Interviewer: The target is a stress-response A/B barrel domain-containing protein from Bacillales.

Its sequence is: MIQRTVLVKFAETTTEEQLQEVVTRFKALESHLKGIVDLQAGLNFAEKSKEYQVVLMVRFENRAALDAYVENAEHQAVAAYIRENGRVDSIGVDIEI

The starting binder, a nanobody numbered sequentially along its chain, is: QWQLVESGGGLVQAGGSLRLSCTASGFTFSDYDFGWYRQTAGNEREWVAFIISTGKTYYADSVKGRFTISRDNAKNTVYLQMNSLKPEDTAVYYCAALPVPTFDDSPYWGQGTPVTVSS

The predicted pose of the binder on its target:
Amino acid sequence: MIQRTVLVKFAETTTEEQLQEVVTRFKALESHLKGIVDLQAGLNFAEKSKEYQVVLMVRFENRAALDAYVENAEHQAVAAYIRENGRVDSIGVDIEI
Amino acid sequence: QWQLVESGGGLVQAGGSLRLSCTASGFTFSDYDFGWYRQTAGNEREWVAFIISTGKTYYADSVKGRFTISRDNAKNTVYLQMNSLKPEDTAVYYCAALPVPTFDDSPYWGQGTPVTVSS
């Protein structure tokens, strides 16, 4: 299985409502994709890292599921929303489990 | 092999202006969002300005109204026009590239260009 974790930093002008919309849209992906074992998203409340306001986490059955997720149109629509609403940095990590 | 090269840094008096450039190679330039970050000694890197591939721009509150980010896709270059410079703008300035259409990659970084604003 593959676990992907992403931290996203948004510009100061991005509202809490917009941040919650990112979380909502990411969670909605689960119903549109095969091969997702688990999917979580939320707002970061850790003091030393809360400049990265949104955390997105997804576990895939295998590499083929990860590759299909990356190319999926609904995933790319969420990426477009994130970019259009003030993404200024991100950190992505993948681990095999 | 990708490369980001910053230029245009230097020494300037308070109230002055500088224009930083960041030239990208080994990228399809229109497939990237670009930003400027700065770092002072002993501190974490601070976001300054960001421009997405469609031309929409974002600024940190500390530079809003004084700095302008722009991109020239024909020259594969991102600019930071810095006006009304203050001593607190003194830092090493870094260019960063973030791939599109994804949101989940870490940035590619340039080498940095130092800026010193004297009082």

Designer: All structures and effects here come from a prediction model, not from measurement, and real binding may differ.

Interviewer: Would swapping the starting design for one with histidine in place of Phe103 improve our hit?

Designer: No, it's a predicted setback. In the binder's CDR3 loop, Phe103 nestles among target residues including Val6, Phe26, Ala79 and Ile82. With histidine, no reliable pose emerges. A smaller, polar ring probably suits this greasy pocket poorly.

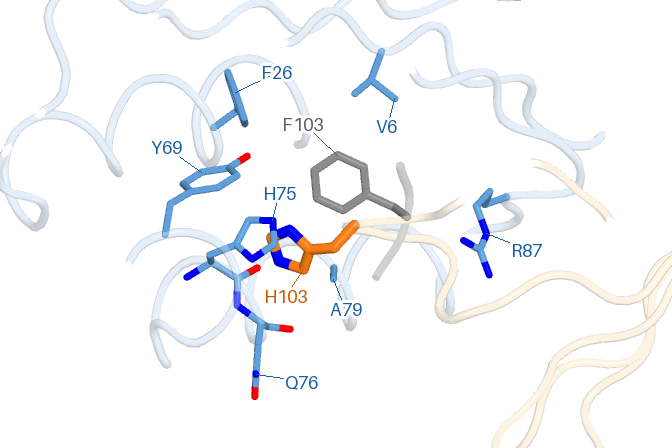
Histidine (orange) in place of Phe103 (gray), overlaid on the earlier pose, with target residues including Val6, Phe26 and Ala79 in blue. Dashes in these pictures mark polar contacts in a single prediction; the text goes by what most predictions agree on, which may be fewer bonds.

Interviewer: Would glutamate in place of Ile52, plus leucine in place of Asp104, strengthen the binder's grip?

Designer: No, the predicted grip weakens. In the baseline, Ile52 of CDR2 rests against the target's Glu84, and Asp104 of CDR3 forms a salt bridge with the target's Arg4. This design can't be placed confidently. Charge repulsion or the missing bridge could be responsible, but the mutations aren't separated.

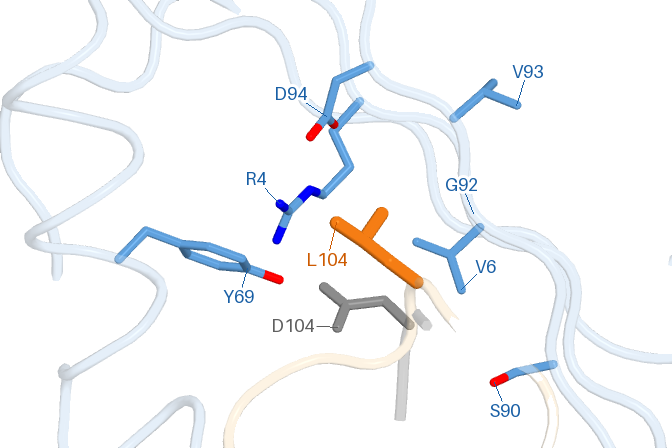
Leucine in place of Asp104, with target Arg4, Val6 and Gly92.

Interviewer: Suppose the binder has phenylalanine in place of Tyr58. What happens to binding?

Designer: It likely improves, and this becomes the baseline. The CDR2 ring gives up a hydrogen bond to the target's Glu84 backbone but keeps touching target Ala11 and Gly86 and adds Asn85. Nearby, the binder's Ile52 reaches target Arg83, and its Thr54 hydrogen-bonds to Glu84. Ring packing seems to matter more than the hydroxyl.

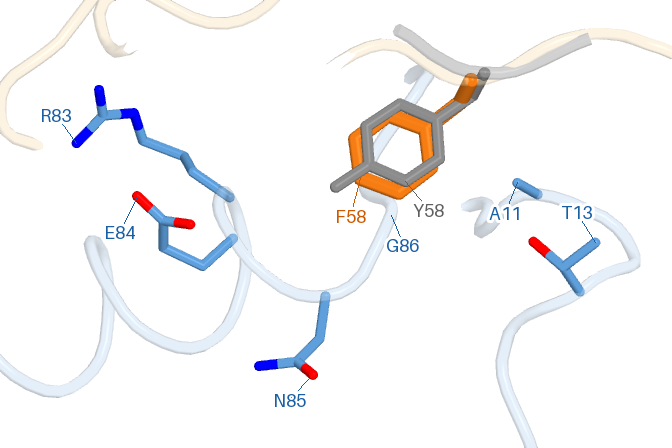
Phenylalanine in place of Tyr58, with target Ala11, Glu84, Asn85 and Gly86.

Interviewer: Should I expect threonine in place of Ser53 to boost binding?

Designer: No, expect a steep decline. Ser53 in CDR2 hydrogen-bonds to Arg83 on a target helix. Threonine keeps a hydroxyl, yet yields no dependable pose. Its extra methyl may crowd the site or turn the hydroxyl away.

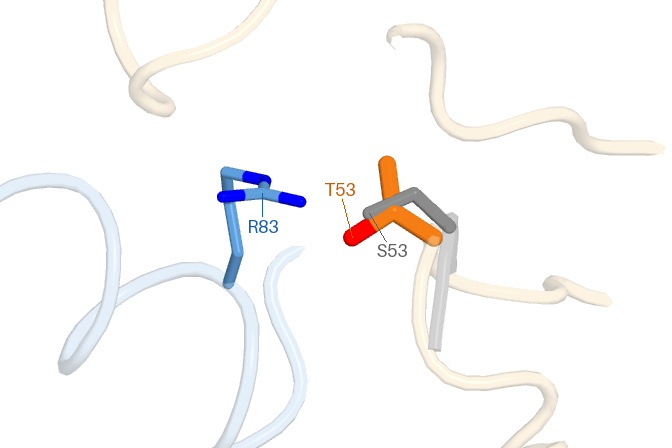
Threonine in place of Ser53, overlaid on the earlier pose, with target Arg83.

Interviewer: Would a design with valine in place of Pro101 and threonine in place of Asp104 improve on the baseline?

Designer: Yes, it's a predicted improvement, and both CDR3 mutations carry forward. Val101 only grazes the target's Gln76, where proline sits snugly. Thr104 gives up the salt bridge but lies against target Arg4 and Gly92. The loop's backbone hydrogen bond to target Arg87 also moves from binder Thr102 to Pro99. CDR3 may be settling differently, though this design alone can't credit either mutation.

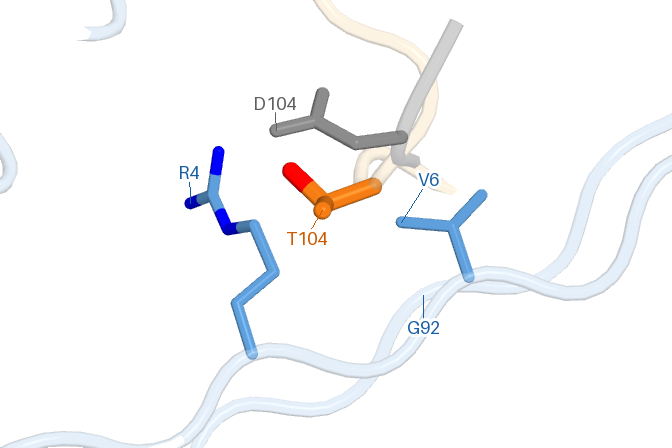
Threonine in place of Asp104, with target Arg4, Val6 and Gly92.

Interviewer: Would asparagine in place of Phe50 tighten the binder's hold?

Designer: No, predicted binding stays roughly where it is, so the baseline stands. This CDR2 position trades packing against the target's Val88 for a hydrogen bond to its Arg87 backbone. The two may be worth about the same.

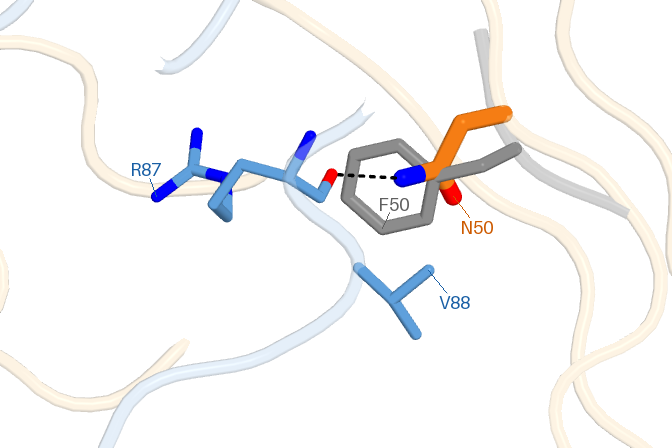
Asparagine in place of Phe50, with target Arg87 and Val88.

Interviewer: Suppose the binder gets tyrosine in place of Phe58 and tryptophan in place of Phe103. What happens?

Designer: Probably little change, and neither is kept. Tyr58 adds hydrogen bonds to the target backbone at Glu84 and Gly86. Trp103 reaches target Val6, Val8 and Leu56 and hydrogen-bonds to His75. However, the binder's Leu98 and Pro99 let go of target Arg87, so gains and losses may cancel.

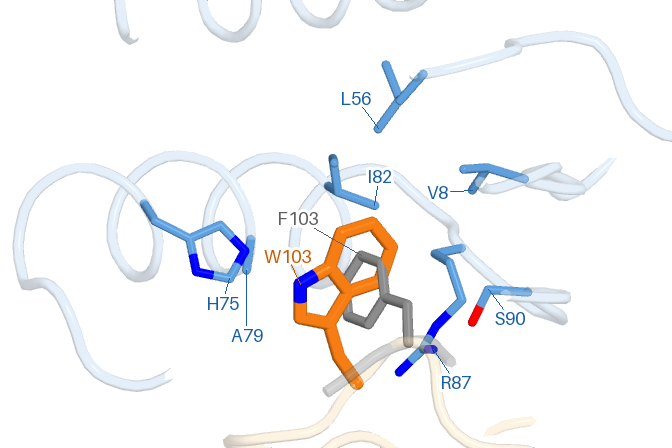
Tryptophan in place of Phe103, with target Val8, Leu56 and His75.

Interviewer: Should I expect a boost from tyrosine in place of Ile52?

Designer: No, expect a large drop. The binder's Ile52 fits against the target's Arg83 and Glu84, whereas the tyrosine design has no convincing placement. The long ring may be too bulky beside that helix.

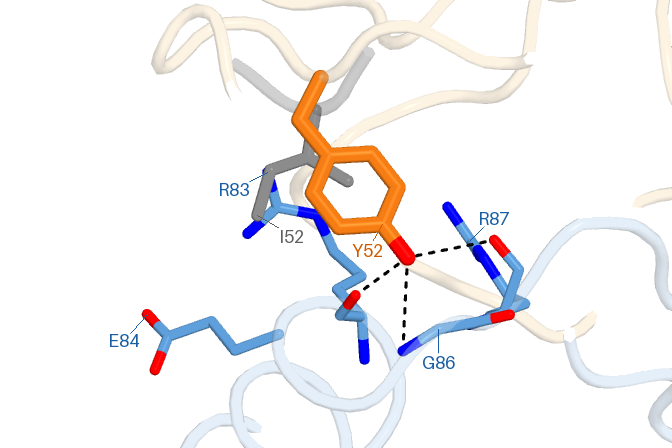
Tyrosine in place of Ile52, with target Arg83 and Glu84.

Interviewer: Would switching to serine in place of Thr54 improve our hit?

Designer: No, it's predicted to be a lateral change, so threonine stays. In this baseline, the binder's Thr54 only brushes target Glu84, while serine hydrogen-bonds to it. That bond may gain little over bonding to water.

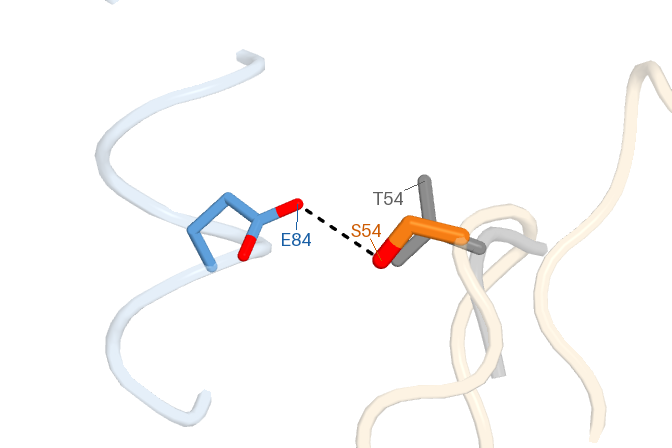
Serine in place of Thr54, with target Glu84.

Interviewer: Would isoleucine in place of Leu98 strengthen the grip?

Designer: No, the modelled grip weakens. Leu98 in CDR3 leans on the target's Arg87, but isoleucine only skims it and neighbouring Val88. The binder's Pro99 also loses its backbone hydrogen bond to Arg87. Branching closer to the backbone probably disturbs the loop's fit.

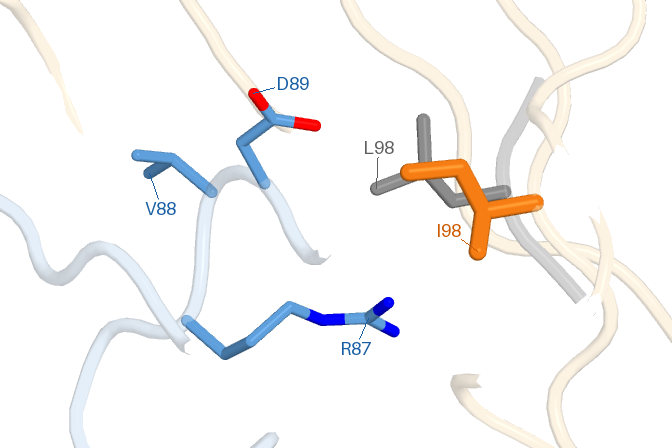
Isoleucine in place of Leu98, with target Arg87 and Val88.

Interviewer: Suppose we have lysine in place of Phe58. What happens to binding?

Designer: It probably weakens sharply. The binder loses the ring covering target Ala11, Asn85 and Gly86, and its position becomes uncertain. A flexible, charged chain seems a poor substitute for that flat surface.

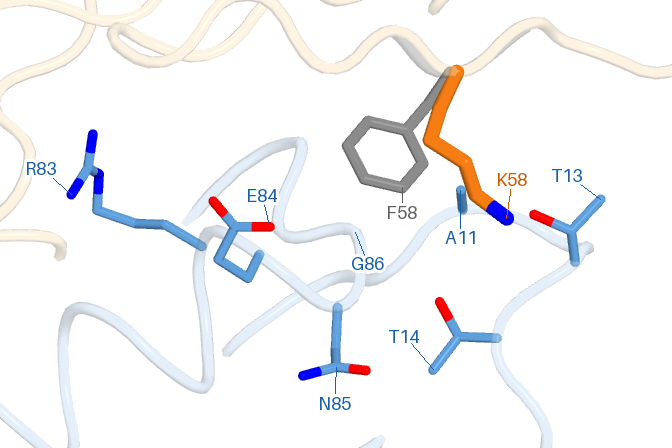
Lysine in place of Phe58, overlaid on the earlier pose, with target Ala11, Asn85 and Gly86.

Interviewer: Should I expect arginine in place of Ile52 to boost binding?

Designer: No, expect a severe decline. Arginine could in principle pair with the target's Glu84, but the binder's Ile52 also touches the target's positive Arg83. No trustworthy pose results. Taken with tyrosine, this suggests a site suited to something compact and nonpolar.

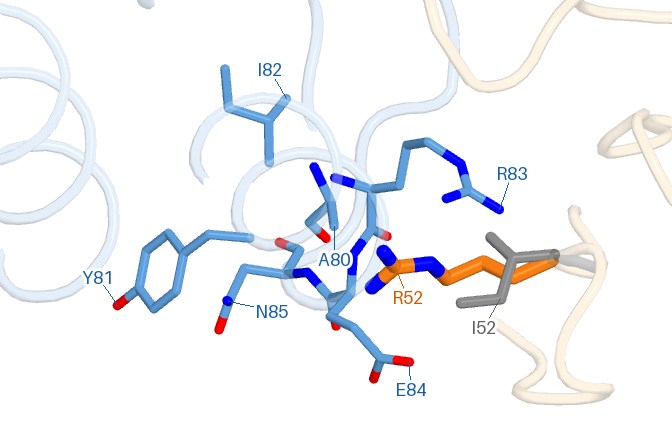
Arginine in place of Ile52, overlaid on the earlier pose, with target Arg83 and Glu84.

Interviewer: Would trading the baseline for a design with isoleucine in place of Phe50 improve our hit?

Designer: Yes, an improvement is predicted, making this the new baseline. Both side chains contact the target's Val88, and the binder's Val101 now settles against target Gln76. A smaller hydrophobic group may let the surfaces seat better, though the contacts don't fully explain the gain.

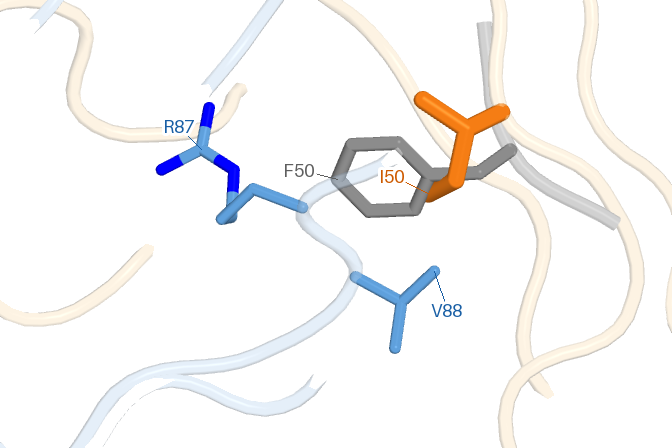
Isoleucine in place of Phe50, with target Arg87 and Val88.

Interviewer: Would glutamine in place of both Phe58 and Thr102 strengthen the binder's grip?

Designer: No, the predicted grip is far weaker. Gln58 hydrogen-bonds to target Thr13 but loses the ring's contact with Asn85. Gln102 hydrogen-bonds to target Arg4 and rests on Val70, both of which threonine scarcely reaches. The new bonds may not repay the lost aromatic packing, but neither mutation can be blamed alone.

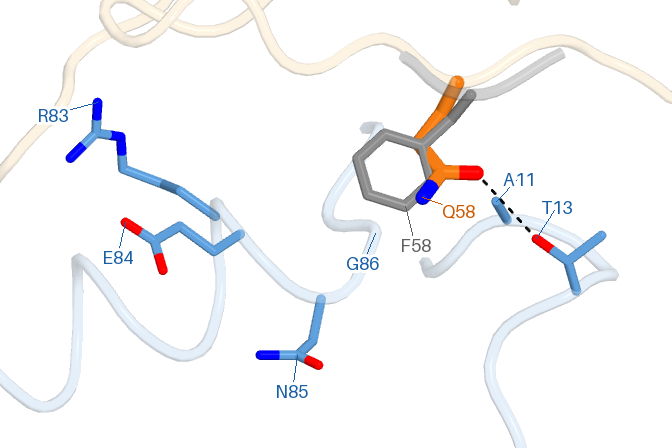
Glutamine in place of Phe58, with target Ala11, Thr13 and Asn85.

Interviewer: Suppose the binder carries asparagine in place of Val101 and histidine in place of Phe103. What then?

Designer: Binding probably weakens. Asn101 makes only glancing contact with target Gln76. His103 hydrogen-bonds to target Arg4, leaving the pocket at Ala79 and Ile82 and losing the backbone bond to Ser90. Since histidine alone is also unfavorable in the starting design, the vacated pocket is a plausible cause.

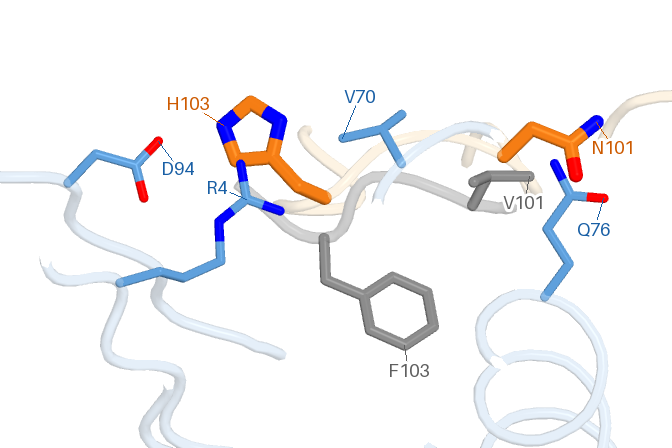
Histidine in place of Phe103 and asparagine in place of Val101, with the old binder overlaid on the new pose beside target Arg4, Val70 and Gln76.

Interviewer: Should I expect a boost from aspartate in place of Thr104?

Designer: No, expect a decline. Threonine contacts the target's Arg4 and Gly92, while the restored aspartate finds no lasting partner, not even its original salt bridge. The binder's Val101 also slips off target Gln76. This suggests that threonine itself contributes, at least in the present loop.

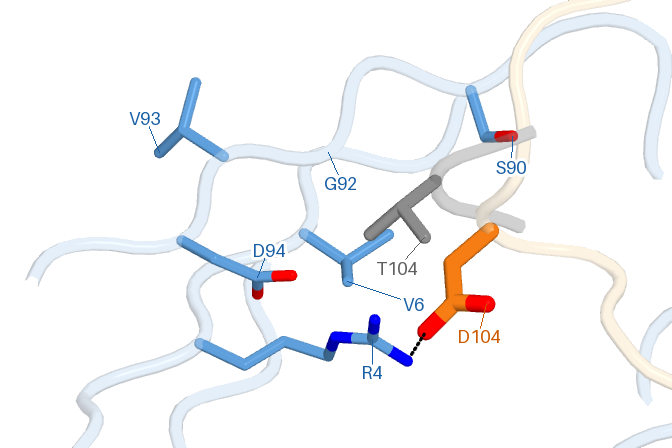
Aspartate in place of Thr104, with target Arg4, Val6 and Gly92.

Interviewer: Would a design with serine in place of Asp33 and tryptophan in place of Phe58 improve on the baseline?

Designer: No, it's a major predicted setback. Asp33 in CDR1 forms salt bridges with the target's Arg83 and Arg87, which neutral serine hardly reaches. The binder's Ile52 and Ser53 lose Arg83 too. Trp58 keeps phenylalanine's contacts and adds target Glu84, so the lost charge is the likelier cause, though it isn't isolated.

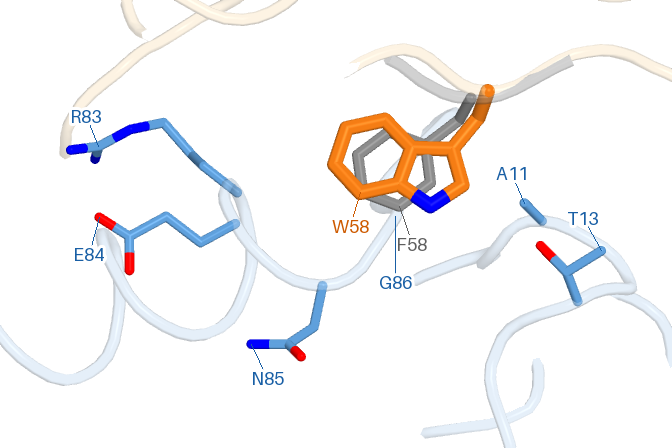
Tryptophan in place of Phe58, with target Ala11, Glu84, Asn85 and Gly86.

Interviewer: Would histidine in place of Phe58 tighten the binder's hold?

Designer: No, the computed hold loosens. Histidine hydrogen-bonds to the target's Glu84 backbone and still touches Asn85 and Gly86, but loses Ala11. Again, a polar bond seems not to make up for lost packing.

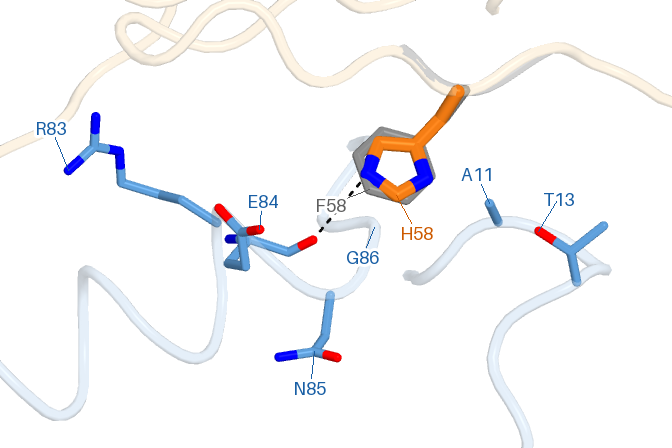
Histidine in place of Phe58, with target Ala11, Glu84, Asn85 and Gly86.

Interviewer: Suppose the only mutation is tryptophan in place of Phe103. What happens to binding?

Designer: Probably little change at all, so phenylalanine stays. The larger ring again reaches target Val6, Val8 and Leu56 and hydrogen-bonds to His75. Meanwhile, the binder's Leu98 and Pro99 lose target Arg87, and its Ile52 loses target Arg83. Filling the pocket further appears to cost contacts elsewhere.

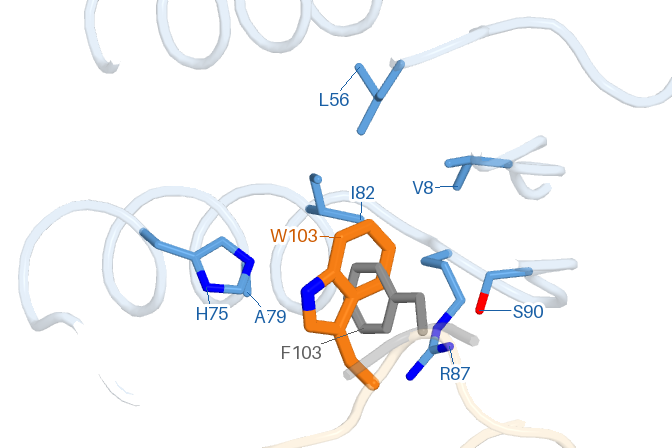
Tryptophan in place of Phe103, with target Val8, Leu56, His75 and Arg87.

Interviewer: Which design is best overall?

Designer: The one with isoleucine in place of Phe50, phenylalanine in place of Tyr58, valine in place of Pro101 and threonine in place of Asp104. It is predicted to be far better than the start, with a confidently modelled interface.

Its sequence is: QWQLVESGGGLVQAGGSLRLSCTASGFTFSDYDFGWYRQTAGNEREWVAIIISTGKTFYADSVKGRFTISRDNAKNTVYLQMNSLKPEDTAVYYCAALPVVTFTDSPYWGQGTPVTVSS

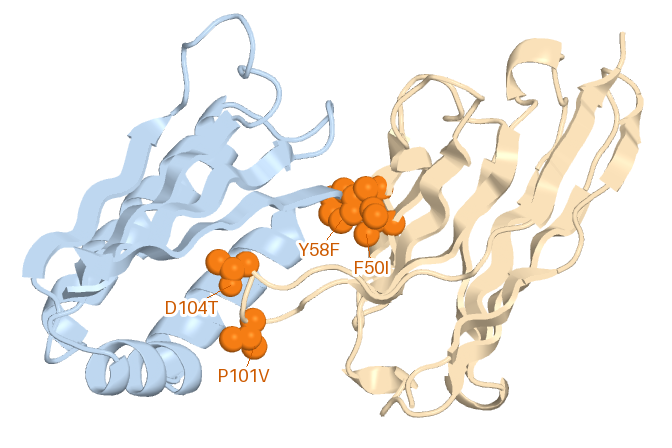
The whole final complex, with the target pale blue, the binder pale orange and side chains that differ from the start as orange spheres.

Interviewer: So what does this target want from a binder?

Designer: The predictions favor a close fit around the target's Arg83 to Val88. In the best design, the binder's acidic Asp33 pairs with target Arg83 and Arg87. Its compact, nonpolar Ile52 and small, hydrogen-bonding Ser53 hold the first arginine, while its Leu98 and the Pro99 backbone hold the second.

They also favor hydrophobic rings on the binder: phenylalanine at 58 over target Ala11, Asn85 and Gly86, and phenylalanine or tryptophan at 103 in the pocket by target Ala79 and Ile82. Isoleucine is preferred at binder position 50 against target Val88, and threonine over aspartate at 104, alongside binder Val101.

They disfavor long or bulky residues at binder position 52, branching near the backbone at 53 and 98, lysine or histidine at 58, histidine at 103, and probably losing the charge at 33. An extra hydrogen bond is not enough to improve predicted binding, especially when it costs existing packing.